Designing a small binder for a MATH domain

An exposed beta strand poses a particular chemical problem. Its backbone amides and carbonyls already have water as a partner, so a binder must replace those hydrogen bonds with good geometry while also accommodating the greasy and charged side chains nearby. The target here is a MATH domain-containing protein from Eumetazoa, possibly just one domain of it, and the site is mostly strand. All structures and binding outcomes below are computational estimates, and none has been measured.

Target sequence: MDEESREYLSLYLLLINCGSKSEARAKFKFSILNAKREETKAMESQRAYRFVQGKDWGFKKFIRRDVLMDEASGLLPNDRLTIVCEVSML

The starting design, an 86-residue minibinder: RPPPEPAVYVVEVPGSLRAARREARRLRREYRRVRRALAREAEERLQLADRLEREGLTLYFPLPPLPRRGRRPVRLVVRAVYPPPQ

Co-folded model of the target and the binder:
Amino acid sequence: MDEESREYLSLYLLLINCGSKSEARAKFKFSILNAKREETKAMESQRAYRFVQGKDWGFKKFIRRDVLMDEASGLLPNDRLTIVCEVSML
Amino acid sequence: RPPPEPAVYVVEVPGSLRAARREARRLRREYRRVRRALAREAEERLQLADRLEREGLTLYFPLPPLPRRGRRPVRLVVRAVYPPPQ
Repeated sequence: MDEESREYLSLYLLLINCGSKSEARAKFKFSILNAKREETKAMESQRAYRFVQGKDWGFKKFIRRDVLMDEASGLLPNDRLTIVCEVSML
Repeated sequence: RPPPEPAVYVVEVPGSLRAARREARRLRREYRRVRRALAREAEERLQLADRLEREGLTLYFPLPPLPRRGRRPVRLVVRAVYPPPQ
């Protein structure tokens, strides 16, 4: 874990099984639902990525720890983070 | 040929390393209770988990299977990496 990533929660989408012997191509997006059920802090892939069994893609710097832990953000009701993950298979 | 529609998943995860450690310990206790005949293996897993907690923690959140047209579903997991304590 490098120095900059020590300050972030990282999120990745991991392919366990694509049901075939080849690959899956997908676009993906992670965001956080705030207390008002609004999506915020969205990060999305700028293109489709190739997934094979055991491969992940994602965002090493998804959200800073200090932003996440700031009570003013309203992102951690009951110390729980609600993630929306959108996946578009090609 | 219609464009692919995105699958949307809502996943609740621990919000901090402290919360993630509580979740990991709870799951380990439940596993140990159910599988006491594998006590040796459980001890080895606890030692590995303790080392990972000192260096940060990775948790895996399986998603419901993603259906595909005329094919077996795709299985995906969200991998969350919590940084170590400051």

Binder residues 7 to 15 pair with the target backbone from V87 back to D79, while binder residues 75 to 81 pair with the stretch from N17 back to S10. Each step makes substitutions in the incumbent, the best binder so far, and is judged against it.

The first step combines V11A, A19V, E23L and L63F, and the predicted effect is strongly negative. Binder V11 makes a backbone hydrogen bond to target I83, while the other positions only graze the target. Alanine favors strands less than valine does, which may matter, but the variant cannot be placed reliably and no single cause stands out.

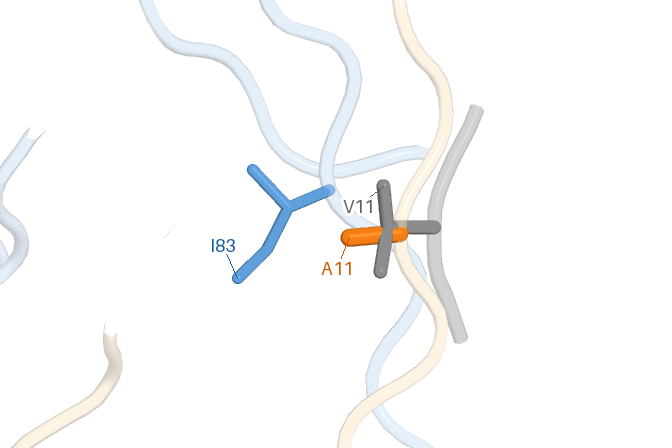
V11A beside target I83, with the old side chain gray, the new one orange and target residues blue. Each close-up shows one of several predicted models, with close polar atoms joined by dashes; the description keeps to bonds found in a majority of the models.

E5D, P14V, E23D and L76K together also have a large negative predicted effect. No trustworthy complex emerges. Binder L76 normally sits among target L13, L15 and V87, so burying a lysine's charge there is a plausible cost, though the other substitutions may contribute.

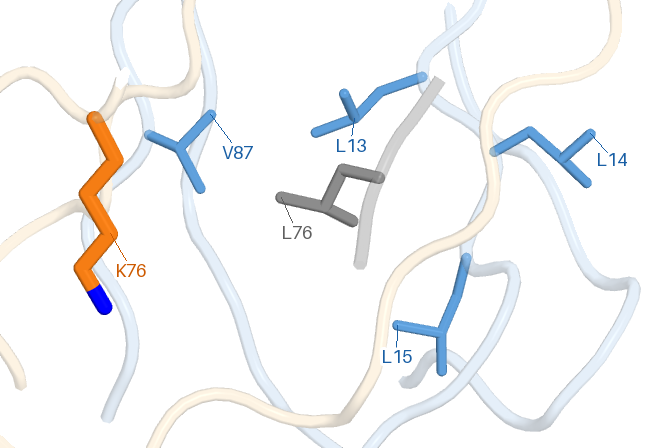
L76K, overlaid on the earlier pose, with target L13, L14, L15 and V87.

For P14Y alone, the predicted effect is sharply negative. Binder P14 only brushes target D79, R80 and L81, yet replacing it leaves the binding mode uncertain. The proline may help shape the end of the first strand, between residues that hydrogen-bond to the target.

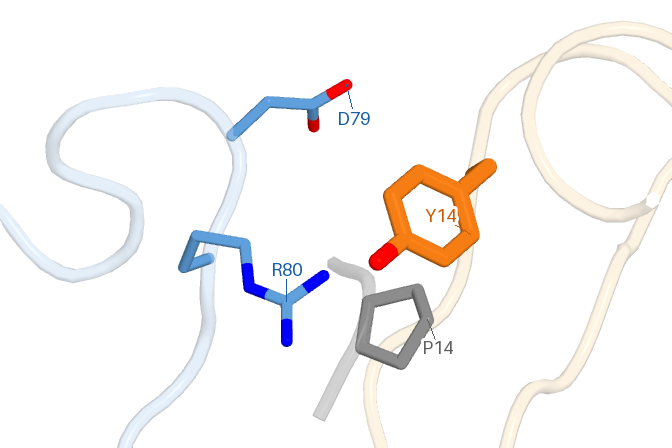
P14Y, overlaid on the earlier pose, near target D79 and R80.

Next is P6S, whose predicted effect is positive. Serine rests against target S88, which proline hardly reached. Binder E5 gains a backbone hydrogen bond to target M89, and binder L66 and R68 gain contacts with target V87 and M89, respectively. Removing the ring probably lets the strand pairing extend. This becomes the incumbent.

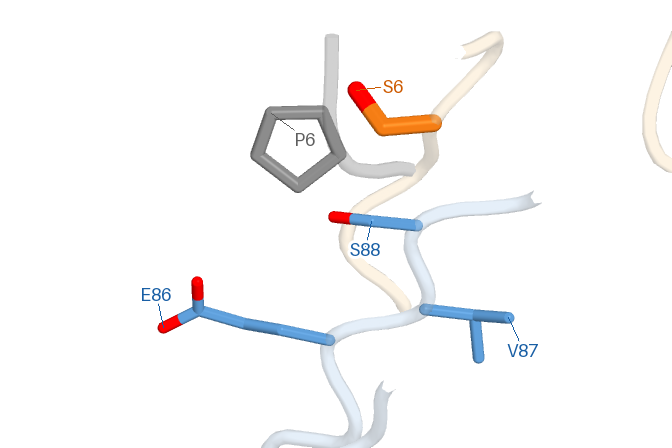
P6S alongside target E86, V87 and S88.

Adding R1G and L52R brings a positive predicted effect. Neither position touches the target consistently, before or after. Binder S16 gains a hydrogen bond to target D79, but the contacts do not show how these substitutions help. Both are carried forward.

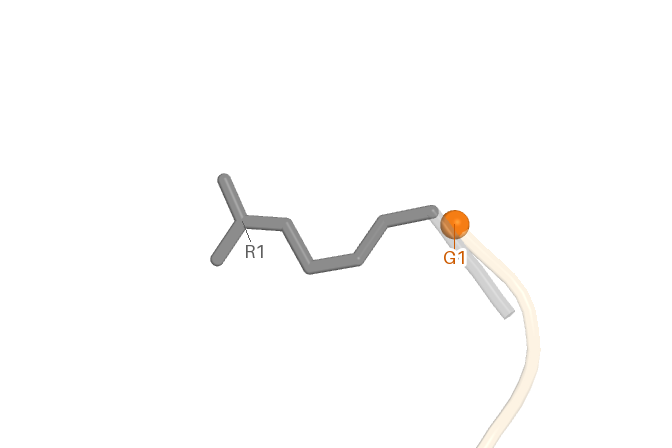
R1G, with the old binder overlaid on the new pose and no target residue near enough to draw.

With P14E, Y60L, R79W and A80T, the predicted effect is heavily negative. The variant has no dependable placement. It gives up the binder's proline, alters Y60 where it meets target L14, and removes the salt bridge from binder R79 to target D56. Binder A80 had only marginal contacts. Losing the proline could be enough, given P14Y.

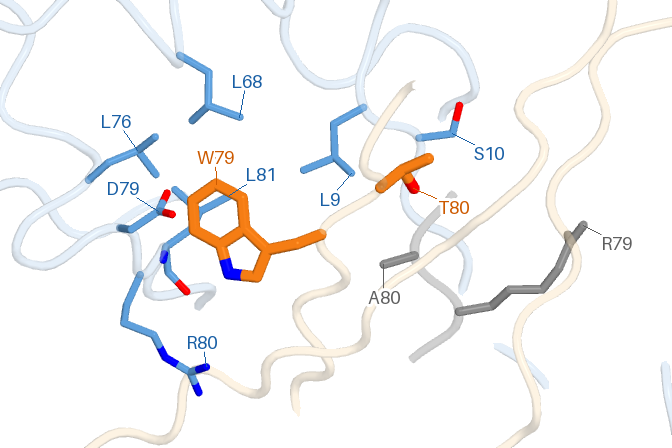
R79W and A80T, overlaid on the earlier pose, with target residues including L9, S10 and L81.

The predicted effect of V8T with R45V is neutral. Threonine, branched like valine, keeps the contact with target E86, and binder position 45 has no lasting contact in either form. The incumbent stays.

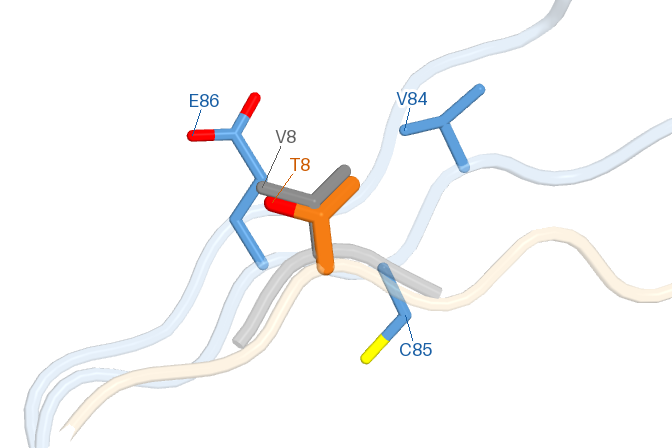
V8T beside target V84, C85 and E86.

Pairing R45V with V77A is likewise neutral in predicted effect. Alanine retains the backbone hydrogen bond to target L14 and still touches L14 and I16, suggesting that valine's extra bulk is dispensable. Neither substitution is kept.

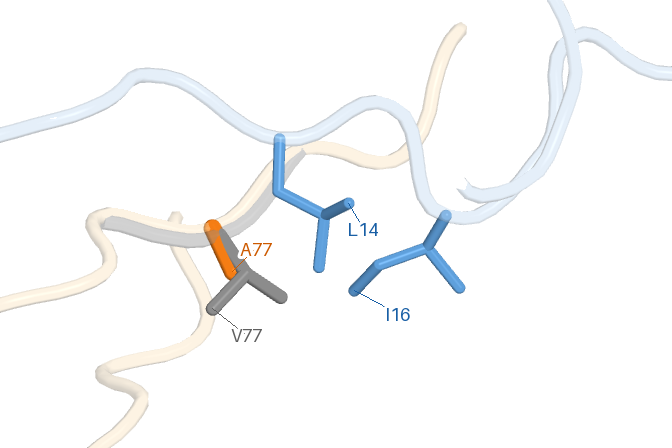
V77A next to target L14 and I16.

Y9I and V11Y come next, with a negative predicted effect. Their backbone bonds to target C85 and I83 survive, but isoleucine loses the tyrosine's contact with target V87, and binder L76 loses that contact too. A loosened hydrophobic cluster is a reasonable explanation, although V11Y is not tested separately.

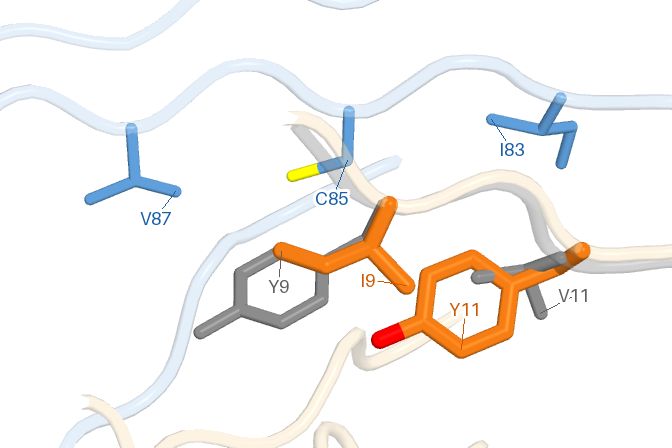
Y9I and V11Y along target I83, C85 and V87.

L76F leaves predicted binding essentially unchanged. The ring keeps leucine's contacts with target L13, L15 and V87 and reaches F51 and M89, while binder S16 loses its bond to target D79. The patch seems to accept a larger hydrophobe without rewarding it, and leucine stays.

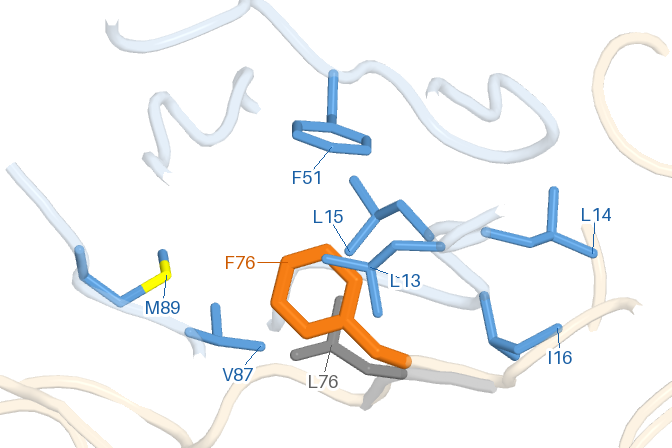
L76F among target L13, L15, F51, V87 and M89.

For V8R with L38F, the predicted effect is again neutral. Arginine forms a salt bridge with target E39 and lies across V84 and E86, while binder position 38 makes no consistent contact. Exposed ion pairs often barely repay the cost of shedding water, which may apply here. The incumbent stands.

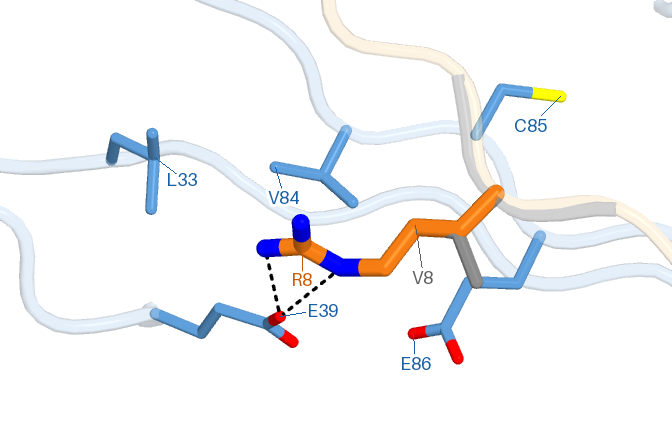
V8R near target E39, V84 and E86.

V13Y plus A39Q has a negative predicted effect. Tyrosine keeps the backbone bond to target L81, but its side chain contacts target I83 instead of L81. The new glutamine only skims target Q53. The compact valine probably fits better, though the substitutions are not separated.

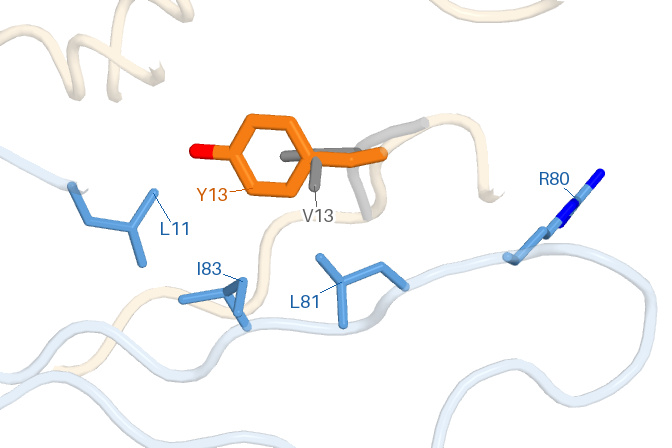
V13Y with target L11, R80, L81 and I83.

When V8T, V74M, V77Y and R79Y arrive together, the predicted effect is positive. Binder M74 extends valine's contact with target M89 to L15 and A24. Binder Y77 still covers target L14 and I16, and binder T8 still meets target E86. Binder Y79 trades a salt bridge for contact across target Y12, L14 and D56, while binder R52 now pairs with that aspartate. Broader coverage of nonpolar surface may explain the gain, but no substitution can claim it alone. All four enter the incumbent.

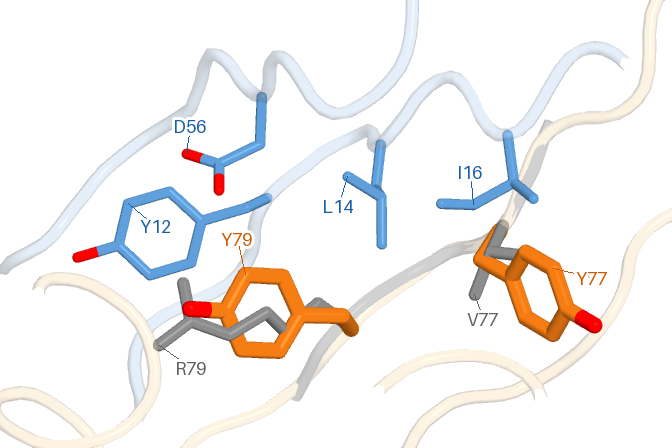
R79Y and V77Y with target Y12, L14, I16 and D56.

On this background, E5I is neutral in predicted effect and is not adopted. The backbone bond to target M89 persists as the side-chain contact disappears, so the backbone seems to matter more here.

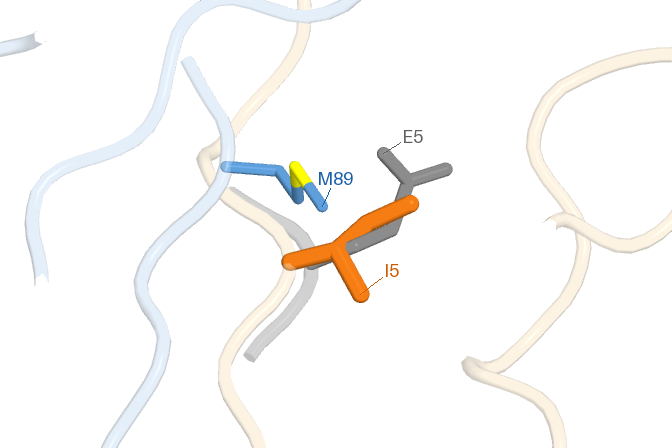
E5I beside target M89.

The set Y9W, R52W, V78F and Q86Y gives a negative predicted effect. Binder W9 adds side-chain contact with target C85, binder F78 reaches target L11, L13 and I83 as well as F30, and binder Y86 meets target R65. However, binder W52 loses arginine's contact with target Y12 and its salt bridge to D56, and binder E23 loses its bridge to target R80. Lost charge pairing or crowding by the rings could outweigh the added contact.

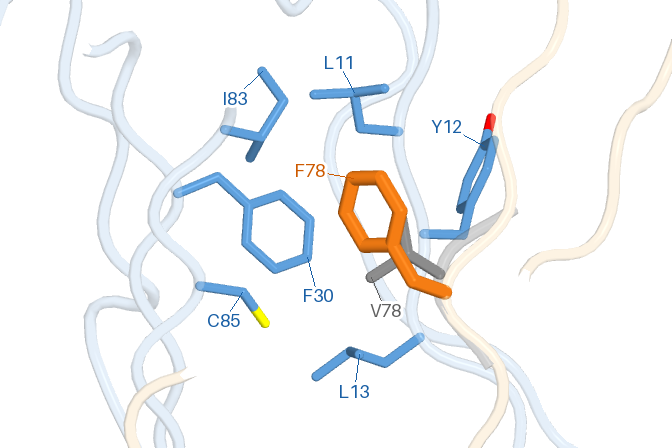
V78F among target L11, L13, F30, I83 and C85.

For E5L, Y60F, L66E and R75Y, the predicted effect is strongly negative. Binder L5 and Y75 keep their backbone bonds to target M89 and I16, and binder F60 still meets target L14. Binder E66, though, loses leucine's contact with target M89. A charge at this nonpolar contact is a likely contributor, but contacts elsewhere are lost too.

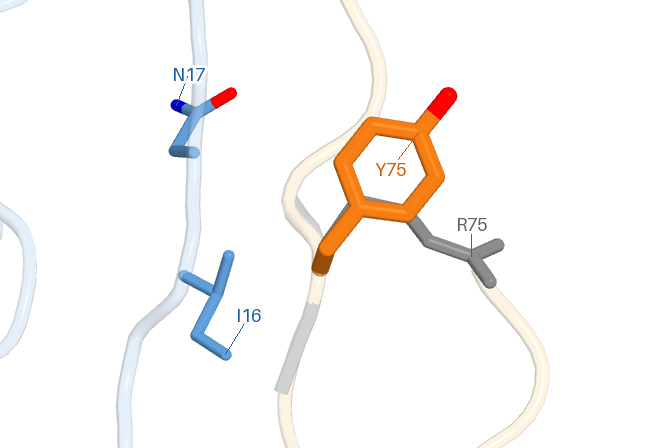
R75Y next to target I16 and N17.

Y9F, E41Y, R75H and Y82M yield a neutral predicted effect. Binder F9 still touches target V87, suggesting that the hydroxyl is unnecessary, and binder M82 preserves the contact with target L9. Binder H75 engages target N17, while binder Y41 loosens the contact with target Q53. None is retained.

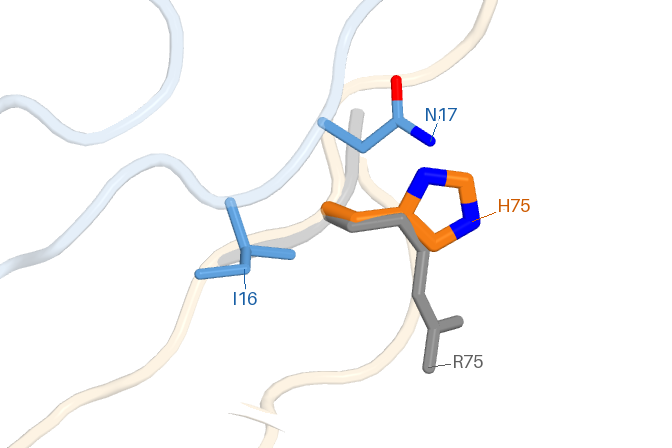
R75H next to target I16 and N17.

The best design overall carries R1G, P6S, V8T, L52R, V74M, V77Y and R79Y. It is predicted to bind far better than the start, and its interface is modelled with confidence.

Final sequence: GPPPESATYVVEVPGSLRAARREARRLRREYRRVRRALAREAEERLQLADRREREGLTLYFPLPPLPRRGRRPMRLYVYAVYPPPQ

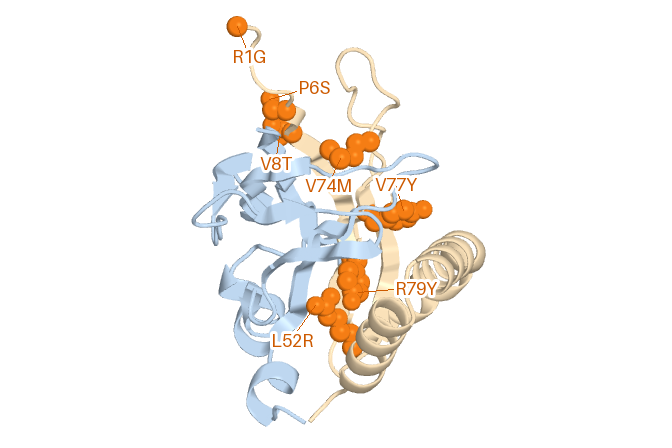
The final complex, with the target pale blue, the binder pale orange and side chains that differ from the start as orange spheres.

The predictions favor a binder that pairs its backbone with both target segments, D79 to M89 and S10 to I16. In the binder's first strand, they favor serine over proline at 6, an aromatic ring at 9, compact valines at 11 and 13, and proline at 14. Binder position 8 tolerates varied chemistry.

Nonpolar side chains at binder positions 66, 74 and 76 suit the target surface formed by L13, L15, V87 and M89. Binder tyrosines at 60, 77 and 79 cover target L14 and its neighbors, with arginine at 52 pairing with target D56. The predictions argue most directly against replacing binder P14. More tentatively, because those substitutions came in groups, they discourage charges at binder positions 66 and 76 and bulky rings at 11, 13, 52 and 78. Extra contact does not by itself improve predicted binding.